Scientist: A phenylalanine with a glutamate and an arginine about a helical turn to either side marks this site on the target, an endoribonuclease YicC-like C-terminal domain-containing protein from a Verrucomicrobiota bacterium.

The target sequence is: MAGDRPRAAHRARRSNQREREGKHLAKDLIHRLKAIRKNLKEVRALHPDVIKKYRASLLDRIQKAGLPIASDDERLLKEISFFADRADVSEELTRLESHLAQFAHHLRRNEPVGRALEFITQEIFRELNTLGAKANDAAISQRIVACKAELEKIREQVQNLE

The starting minibinder, 75 residues long, is: MNDEEYEAAIEELREEIREPARELRQAGEDGPERRGIEDRLLPLLIALPRVEDDYEAYQRRRQQDEEDAWRWRWR

Co-folded model of the target and the binder:
Amino acid sequence: MAGDRPRAAHRARRSNQREREGKHLAKDLIHRLKAIRKNLKEVRALHPDVIKKYRASLLDRIQKAGLPIASDDERLLKEISFFADRADVSEELTRLESHLAQFAHHLRRNEPVGRALEFITQEIFRELNTLGAKANDAAISQRIVACKAELEKIREQVQNLE
Amino acid sequence: MNDEEYEAAIEELREEIREPARELRQAGEDGPERRGIEDRLLPLLIALPRVEDDYEAYQRRRQQDEEDAWRWRWR
Repeated sequence: MAGDRPRAAHRARRSNQREREGKHLAKDLIHRLKAIRKNLKEVRALHPDVIKKYRASLLDRIQKAGLPIASDDERLLKEISFFADRADVSEELTRLESHLAQFAHHLRRNEPVGRALEFITQEIFRELNTLGAKANDAAISQRIVACKAELEKIREQVQNLE
Repeated sequence: MNDEEYEAAIEELREEIREPARELRQAGEDGPERRGIEDRLLPLLIALPRVEDDYEAYQRRRQQDEEDAWRWRWR
């Protein structure tokens, strides 16, 4: 062991420095991925309230118009179900989690995969846009904006990879 | 649809609601004509918030696309 150090010292230091730089970048990117995951958990938690608010607003509008419509009227239940389908973000959230897992997987491999990470970043952005188009709540929209802000920083770091 | 088309659709629904809503207020609680008025009014009261929500979603998407266009240059 001691006999190897004088001959390989410069190469070992360059290799160790690149390894340390790679680990710091990977940890920063993982941290930003966790921030996105945290915001997406909040979106999932807030979403049922959006549907409840829609139902309450529709019932209030019907009551104020003087319609004696029961809360279990078929037409009313059908409209609430239709809204729930339009506002359903389950597929987007599932695809986002899949993309985030793919991103983290590539980071753990510690290989030069910048183009793959850039592609996954673009897919995450696309899903966040779709999620935003379906949002009917200010708090959910704020969480999506926060996700996009973290994603922009991830994109900048990924573009510095070769 | 664009802003003008959404705004026109919303105004048309509001106008269509006006007369049945007035008729309902005048009909009394148990009049024989009341069910017919309710059957005309309920679909409109469902449709209006649906179109309003679609317009709001369109406006959010457009605003986000404008912000994204100068921030995210995907080439």

Colleague: Every structure and outcome here is a computed prediction, not a laboratory measurement. Mutations are always in the binder, and each trial is compared with the working design, the best so far.

Scientist: Is the L42G/I46G/R60L/W74Y variant predicted to be the better binder?

Colleague: No, predicted far worse, with no reliable placement on the target. In the starting design, helix 2 sets L42 against target I62, L67, I69 and R75, and I46 against target R75 and E79. Binder R60 hydrogen-bonds to the target's A135 backbone, and W74, in the tail, covers target T121, Q122 and F125. Glycines remove nonpolar surface and can loosen a helix, but no single mutation can be blamed.

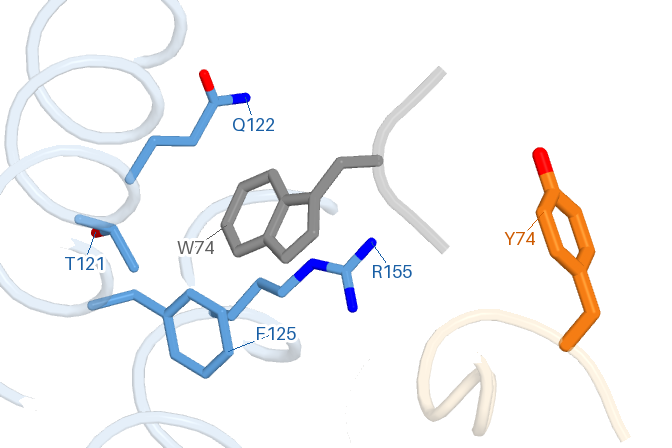
W74Y near target T121, Q122, F125 and R155, with the variant laid onto the earlier pose, the old side chain gray, the new orange and target residues blue. The close-ups each come from a single predicted structure, whose polar contacts are dashed; some don't hold up in repeat predictions, and the text doesn't count them.

Scientist: Does P43L cost us anything in binding?

Colleague: No, it is predicted to gain binding, and it joins the working design. Neither residue at this helix 2 position holds a target contact, and a few contacts elsewhere lapse, including binder L45 with target L67. The gain may instead come from a more regular helix, since proline lacks the backbone hydrogen that helices use.

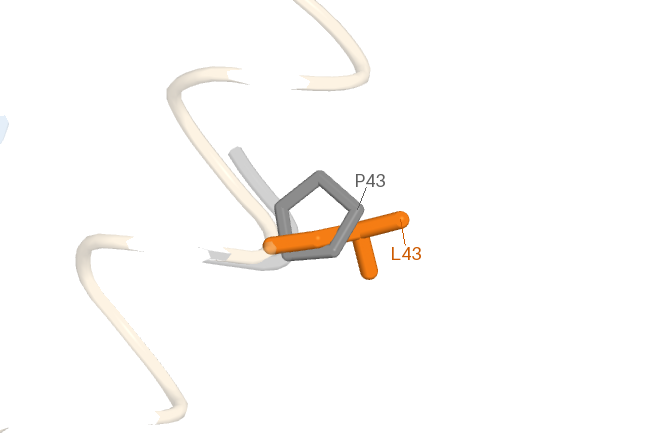
P43L, with no target residue near enough to draw.

Scientist: Claim: R50H and the working design bind about equally. True or false?

Colleague: False; the variant is predicted to bind far worse. Binder R50, on helix 2, forms a salt bridge with target E79 and rests against target F82, though it sits near the like charge of target R86. Histidine keeps the F82 contact and hydrogen-bonds to E79 and R86. It is shorter and mostly neutral, so the missing charge pair is a likely cause.

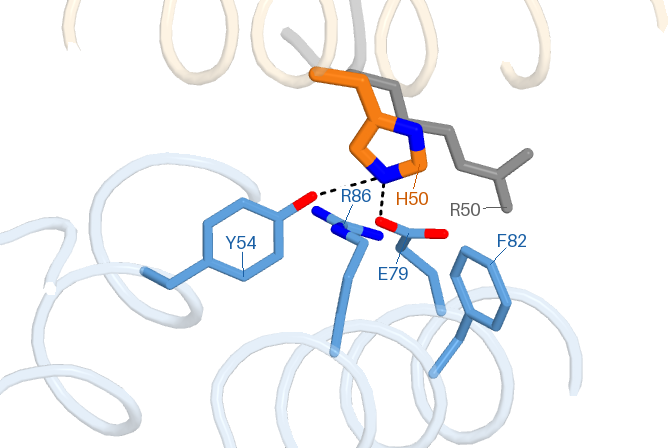
R50H with target Y54, E79, F82 and R86.

Scientist: True or false: D39E/L48Y/A57E/R73N would favor binding.

Colleague: False; it is predicted to disfavor binding heavily. Binder E39 keeps the aspartate's salt bridge to target R75, and E57 grazes target A133 as alanine does. Binder positions 48 and 73 lose faint contacts with target R61 and R155, and binder E52 loses its salt bridge to target R61. That may matter, but the causes can't be separated.

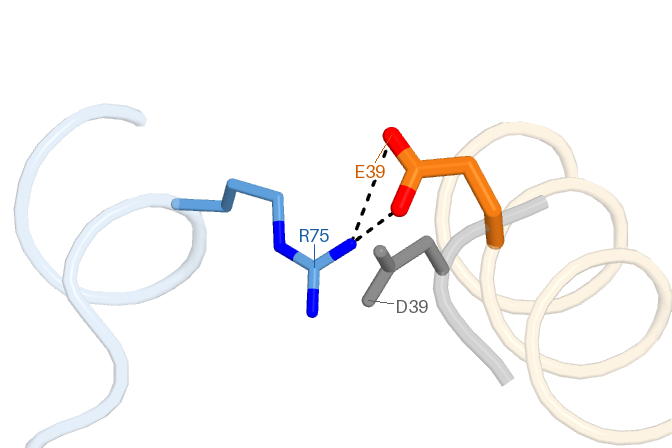
D39E beside target R75.

Scientist: Does L45M come out as the better binder?

Colleague: No, predicted worse. Binder L45, on helix 2, lightly brushes target L58, R61, I62, A65 and L67. Methionine settles against A65, while binder L42 loses its contact with target L67. Branched leucine may fit this largely nonpolar patch better than a flexible, straight chain.

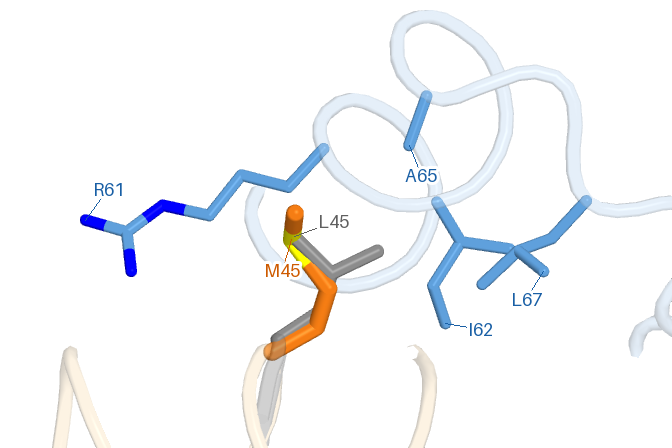
L45M among target R61, I62, A65 and L67.

Scientist: Is there a binding cost to E38D/L42Y/I46V/R50G?

Colleague: Yes, a large predicted loss, and no dependable pose emerges. These mutations disturb a whole stripe of helix 2: E38 against target L67 and P68, L42 against target I62, L67 and R75, and I46 and R50 against target E79. Three side chains shorten and one grows bulkier, plausibly spoiling the fit together.

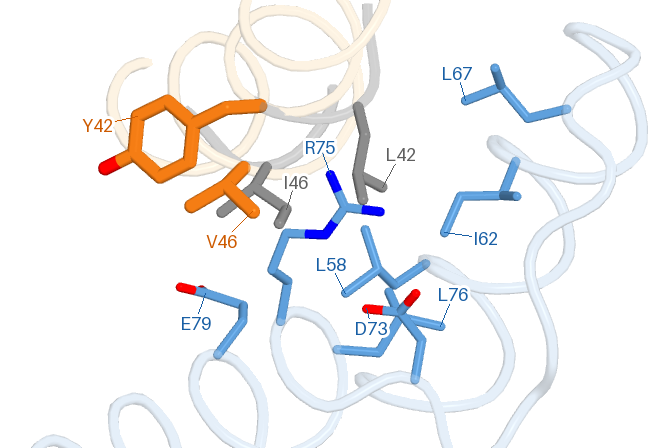
L42Y and I46V, with the variant laid onto the earlier pose, near target L58, I62, L67, R75 and E79.

Scientist: Suppose L24I/P49I/E52Y/R71I binds about as well as the working design. True?

Colleague: False; the prediction is worse binding. Binder position 24, on helix 1, stays marginal. Binder 49 trades target R61 for Y54, S57 and L58. Binder Y52 leans on target R61 without glutamate's salt bridge, and I71 gives up arginine's bridge to target E152. Binder D68 also loses its bridge to target K148. The added nonpolar contact apparently can't repay those losses.

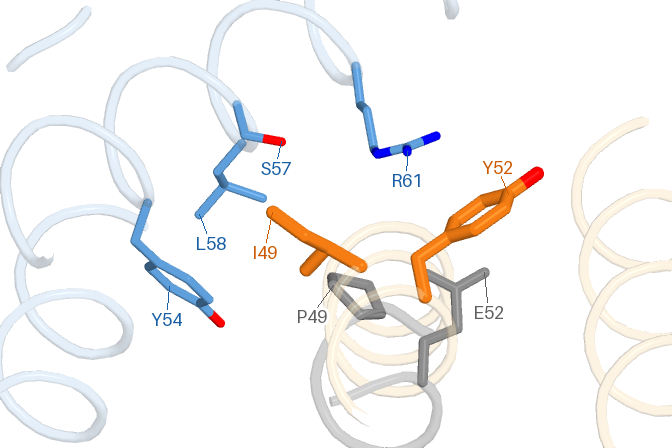
P49I and E52Y with target Y54, S57, L58 and R61.

Scientist: True or false: R73K would favor binding.

Colleague: False; predicted binding is essentially unaffected, so the working design keeps R73. That tail arginine only skims target R155. With lysine there is a backbone hydrogen bond to R155, and binder R60 gains one to the target's G132 backbone. Keeping the charge at a peripheral position seems to change little.

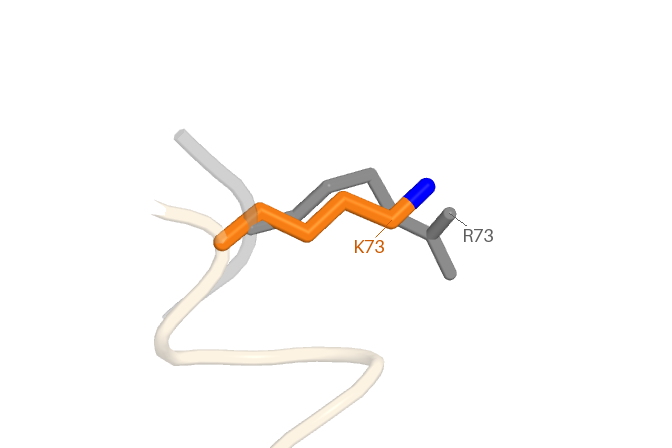
R73K, with no target residue within drawing range.

Scientist: Is R50Y expected to bind better?

Colleague: No, expected to bind worse. Tyrosine lies against target R86, giving up arginine's contacts with target E79 and F82. Binder E38 gains a bridge to target R75, but binder D68 loses its bridge to target K148. As with histidine, the ring seems a poor substitute for a positive charge facing E79.

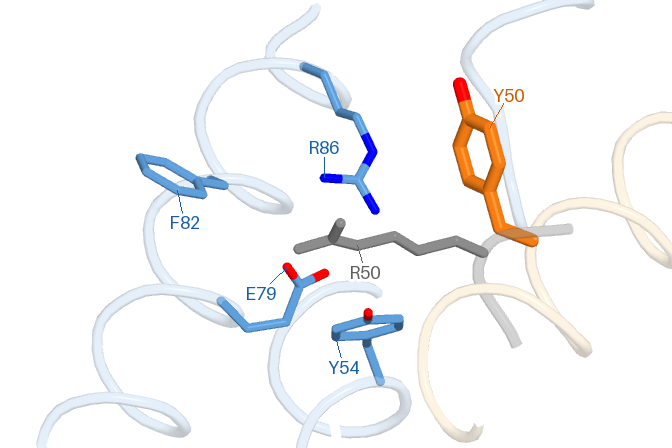
R50Y with target Y54, E79, F82 and R86.

Scientist: Do we give up any binding with E29P/D39H/P49A/A57M?

Colleague: No, the predicted gain is large, and all four enter the working design. Binder 29, in a loop, stays clear of the target. H39 swaps a salt bridge with target R75 for a hydrogen bond, and A49 keeps target R61 while adding Y54. M57 reaches target N136, where alanine only grazed A133. Binder D53 and R60 gain hydrogen bonds to N136, and R60 also meets target D137. Removing another helical proline and engaging this target loop could both help, though neither is isolated.

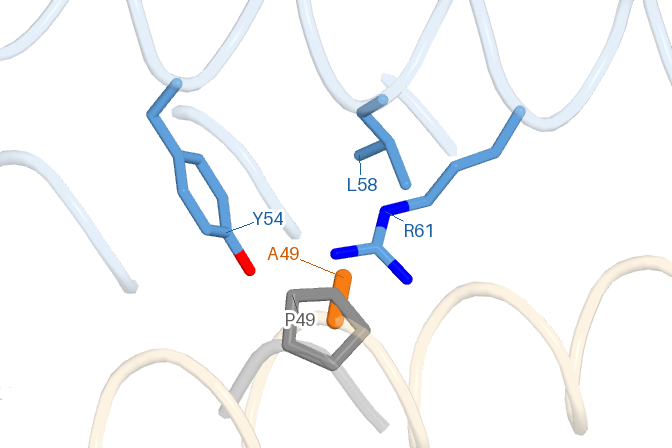
P49A with target Y54, L58 and R61.

Scientist: Claim: R50L binds about as well as this working design.

Colleague: False; it is modelled as binding worse. Leucine keeps the contact with target F82 and removes the like charge near target R86, but cannot pair with target E79. The contacts of binder A49 with target Y54 and binder D54 with target R86 also go. Nonpolar contact alone appears insufficient here.

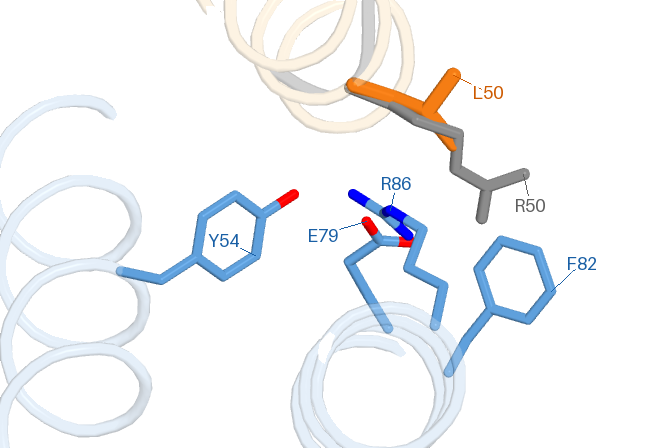
R50L with target Y54, E79, F82 and R86.

Scientist: Would E38K/A49I/R61F/R71N favor binding?

Colleague: No, it is predicted to disfavor binding strongly. Binder K38 keeps target L67 but loses P68, and I49 trades target Y54 for L58. Binder F61 meets target G132 and S141 instead of A133, while N71 loses the bridge to target E152. Binder L45 sits more snugly, but D53 loses its contact with target Y54 and a hydrogen bond to N136. Lost polar anchors may outweigh the new packing.

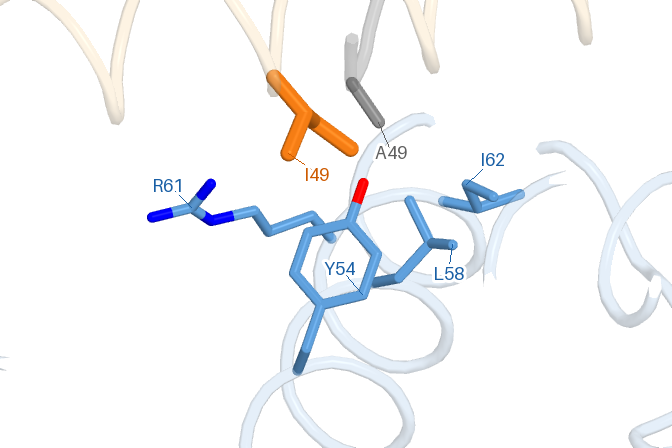
A49I with target Y54, L58, R61 and I62.

Scientist: Is H39E/R50W/W72M/W74E the better binder in the predictions?

Colleague: No, far worse. Binder E39 restores a salt bridge to target R75, but W50 lies against target R86 and abandons E79 and F82. Binder W72 spans target F125, K148, L151, E152 and R155, and W74 covers target T121, Q122, F125 and R155. Neither replacement holds any steady contact. Broad rings probably suit that surface, although the change at 50 clouds their share of the loss.

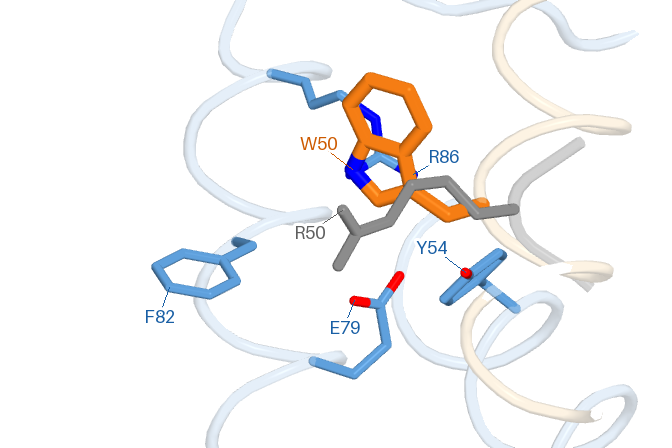
R50W with target Y54, E79, F82 and R86.

Scientist: Does D54E cost any binding?

Colleague: No cost; predicted binding holds, and the working design keeps D54. The longer glutamate loses this helix 2 position's salt bridge to target R86, which suggests that this particular bridge is dispensable.

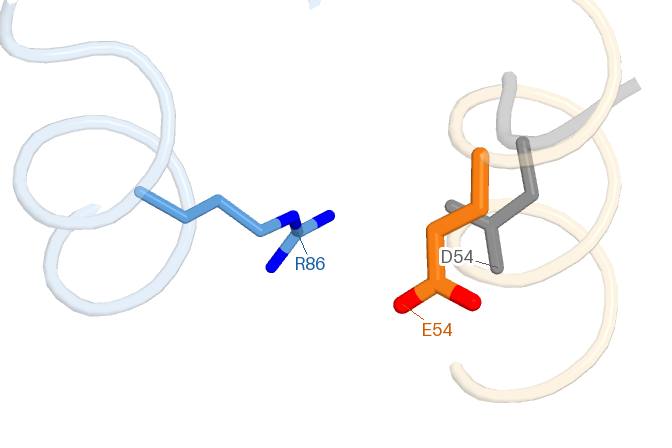
D54E beside target R86.

Scientist: True or false: L41R/L45A/R50L/D54E and the working design bind about equally.

Colleague: False; predicted binding is far worse, and the pose shifts. Binder R41 still touches target L67, as does A45. L50 moves to target F83 and R86 without the E79 bridge, and E54 only brushes R86. Binder E38 loses target L67 and P68, and binder L42 loses target I62. R50L is unfavorable alone and D54E neutral, so replacing the two leucines may deepen the loss.

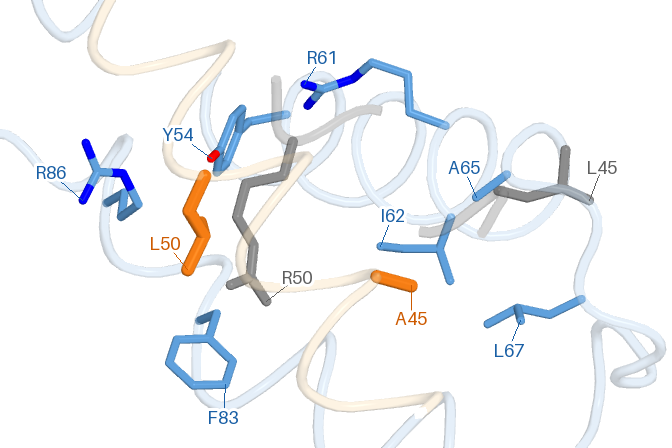
R50L and L45A with target Y54, R61, I62, A65, L67, F83 and R86.

Scientist: True or false: I46G/E52D/R61A/R75A would favor binding.

Colleague: False; it is predicted to disfavor binding greatly, and the binder moves. Glycine keeps only a trace of isoleucine's contact with target L58 and E79. Binder D52 still bridges to target R61, binder A61 loses target A133, and binder 75 has no steady contact either way. Binder H39 and L42 lose target R75 and L67, respectively. A gap at 46 could unseat the helix, but that isn't isolated.

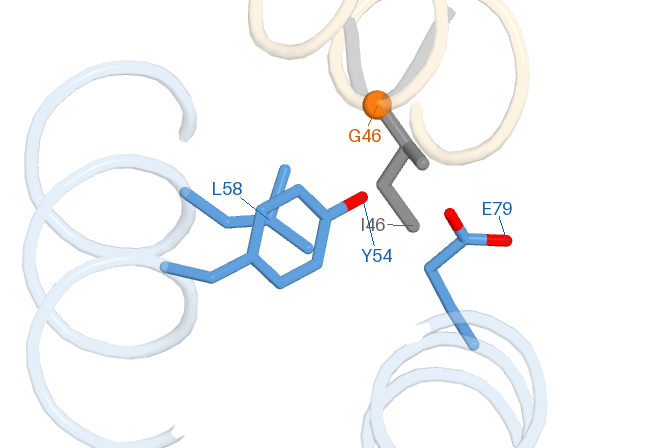
I46G with target Y54, L58 and E79, the old binder laid onto the new pose.

Scientist: Is I46V predicted to bind better?

Colleague: No, predicted worse. Valine keeps target E79 but no longer reaches target L58, and binder A49 loses target Y54. Isoleucine's extra carbon seems to supply useful reach.

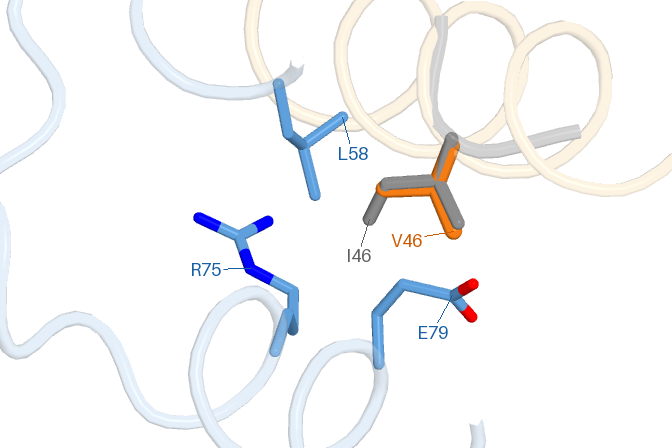
I46V with target L58, R75 and E79.

Scientist: Which design is best overall?

Colleague: The one carrying E29P/D39H/P43L/P49A/A57M, with a confidently modelled interface and predicted binding far better than the start.

Its sequence is: MNDEEYEAAIEELREEIREPARELRQAGPDGPERRGIEHRLLLLLIALARVEDDYEMYQRRRQQDEEDAWRWRWR

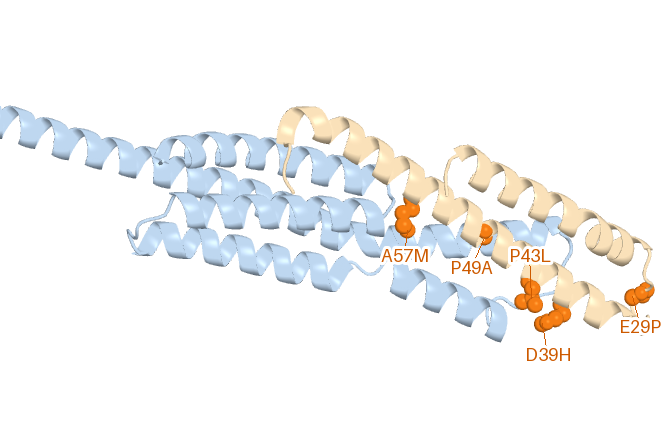
The whole final complex, with the target pale blue, the binder pale orange and side chains that differ from the start as orange spheres.

Scientist: So what does this target want from a binder?

Colleague: The predictions favor a long helix with aliphatic side chains against target L58, I62 and L67: leucine at binder 41, 42 and 45, and isoleucine at 46. They favor arginine at binder 50, facing target E79 and F82, and leucine over proline at 43. The single mutations support 43, 45, 46 and 50 most directly.

Grouped mutations and contacts suggest keeping alanine at binder 49, M57 with polar D53 and R60 around target N136, and tryptophans at 72 and 74 over target F125. They also suggest pairing binder E52, D68 and R71 with target R61, K148 and E152, respectively. Binder 54 and 73 tolerate the charge-preserving swaps tried. The predictions argue against glycines on the contact face, a shorter side chain at 46, methionine at 45, and rings or leucine in place of the charge at 50.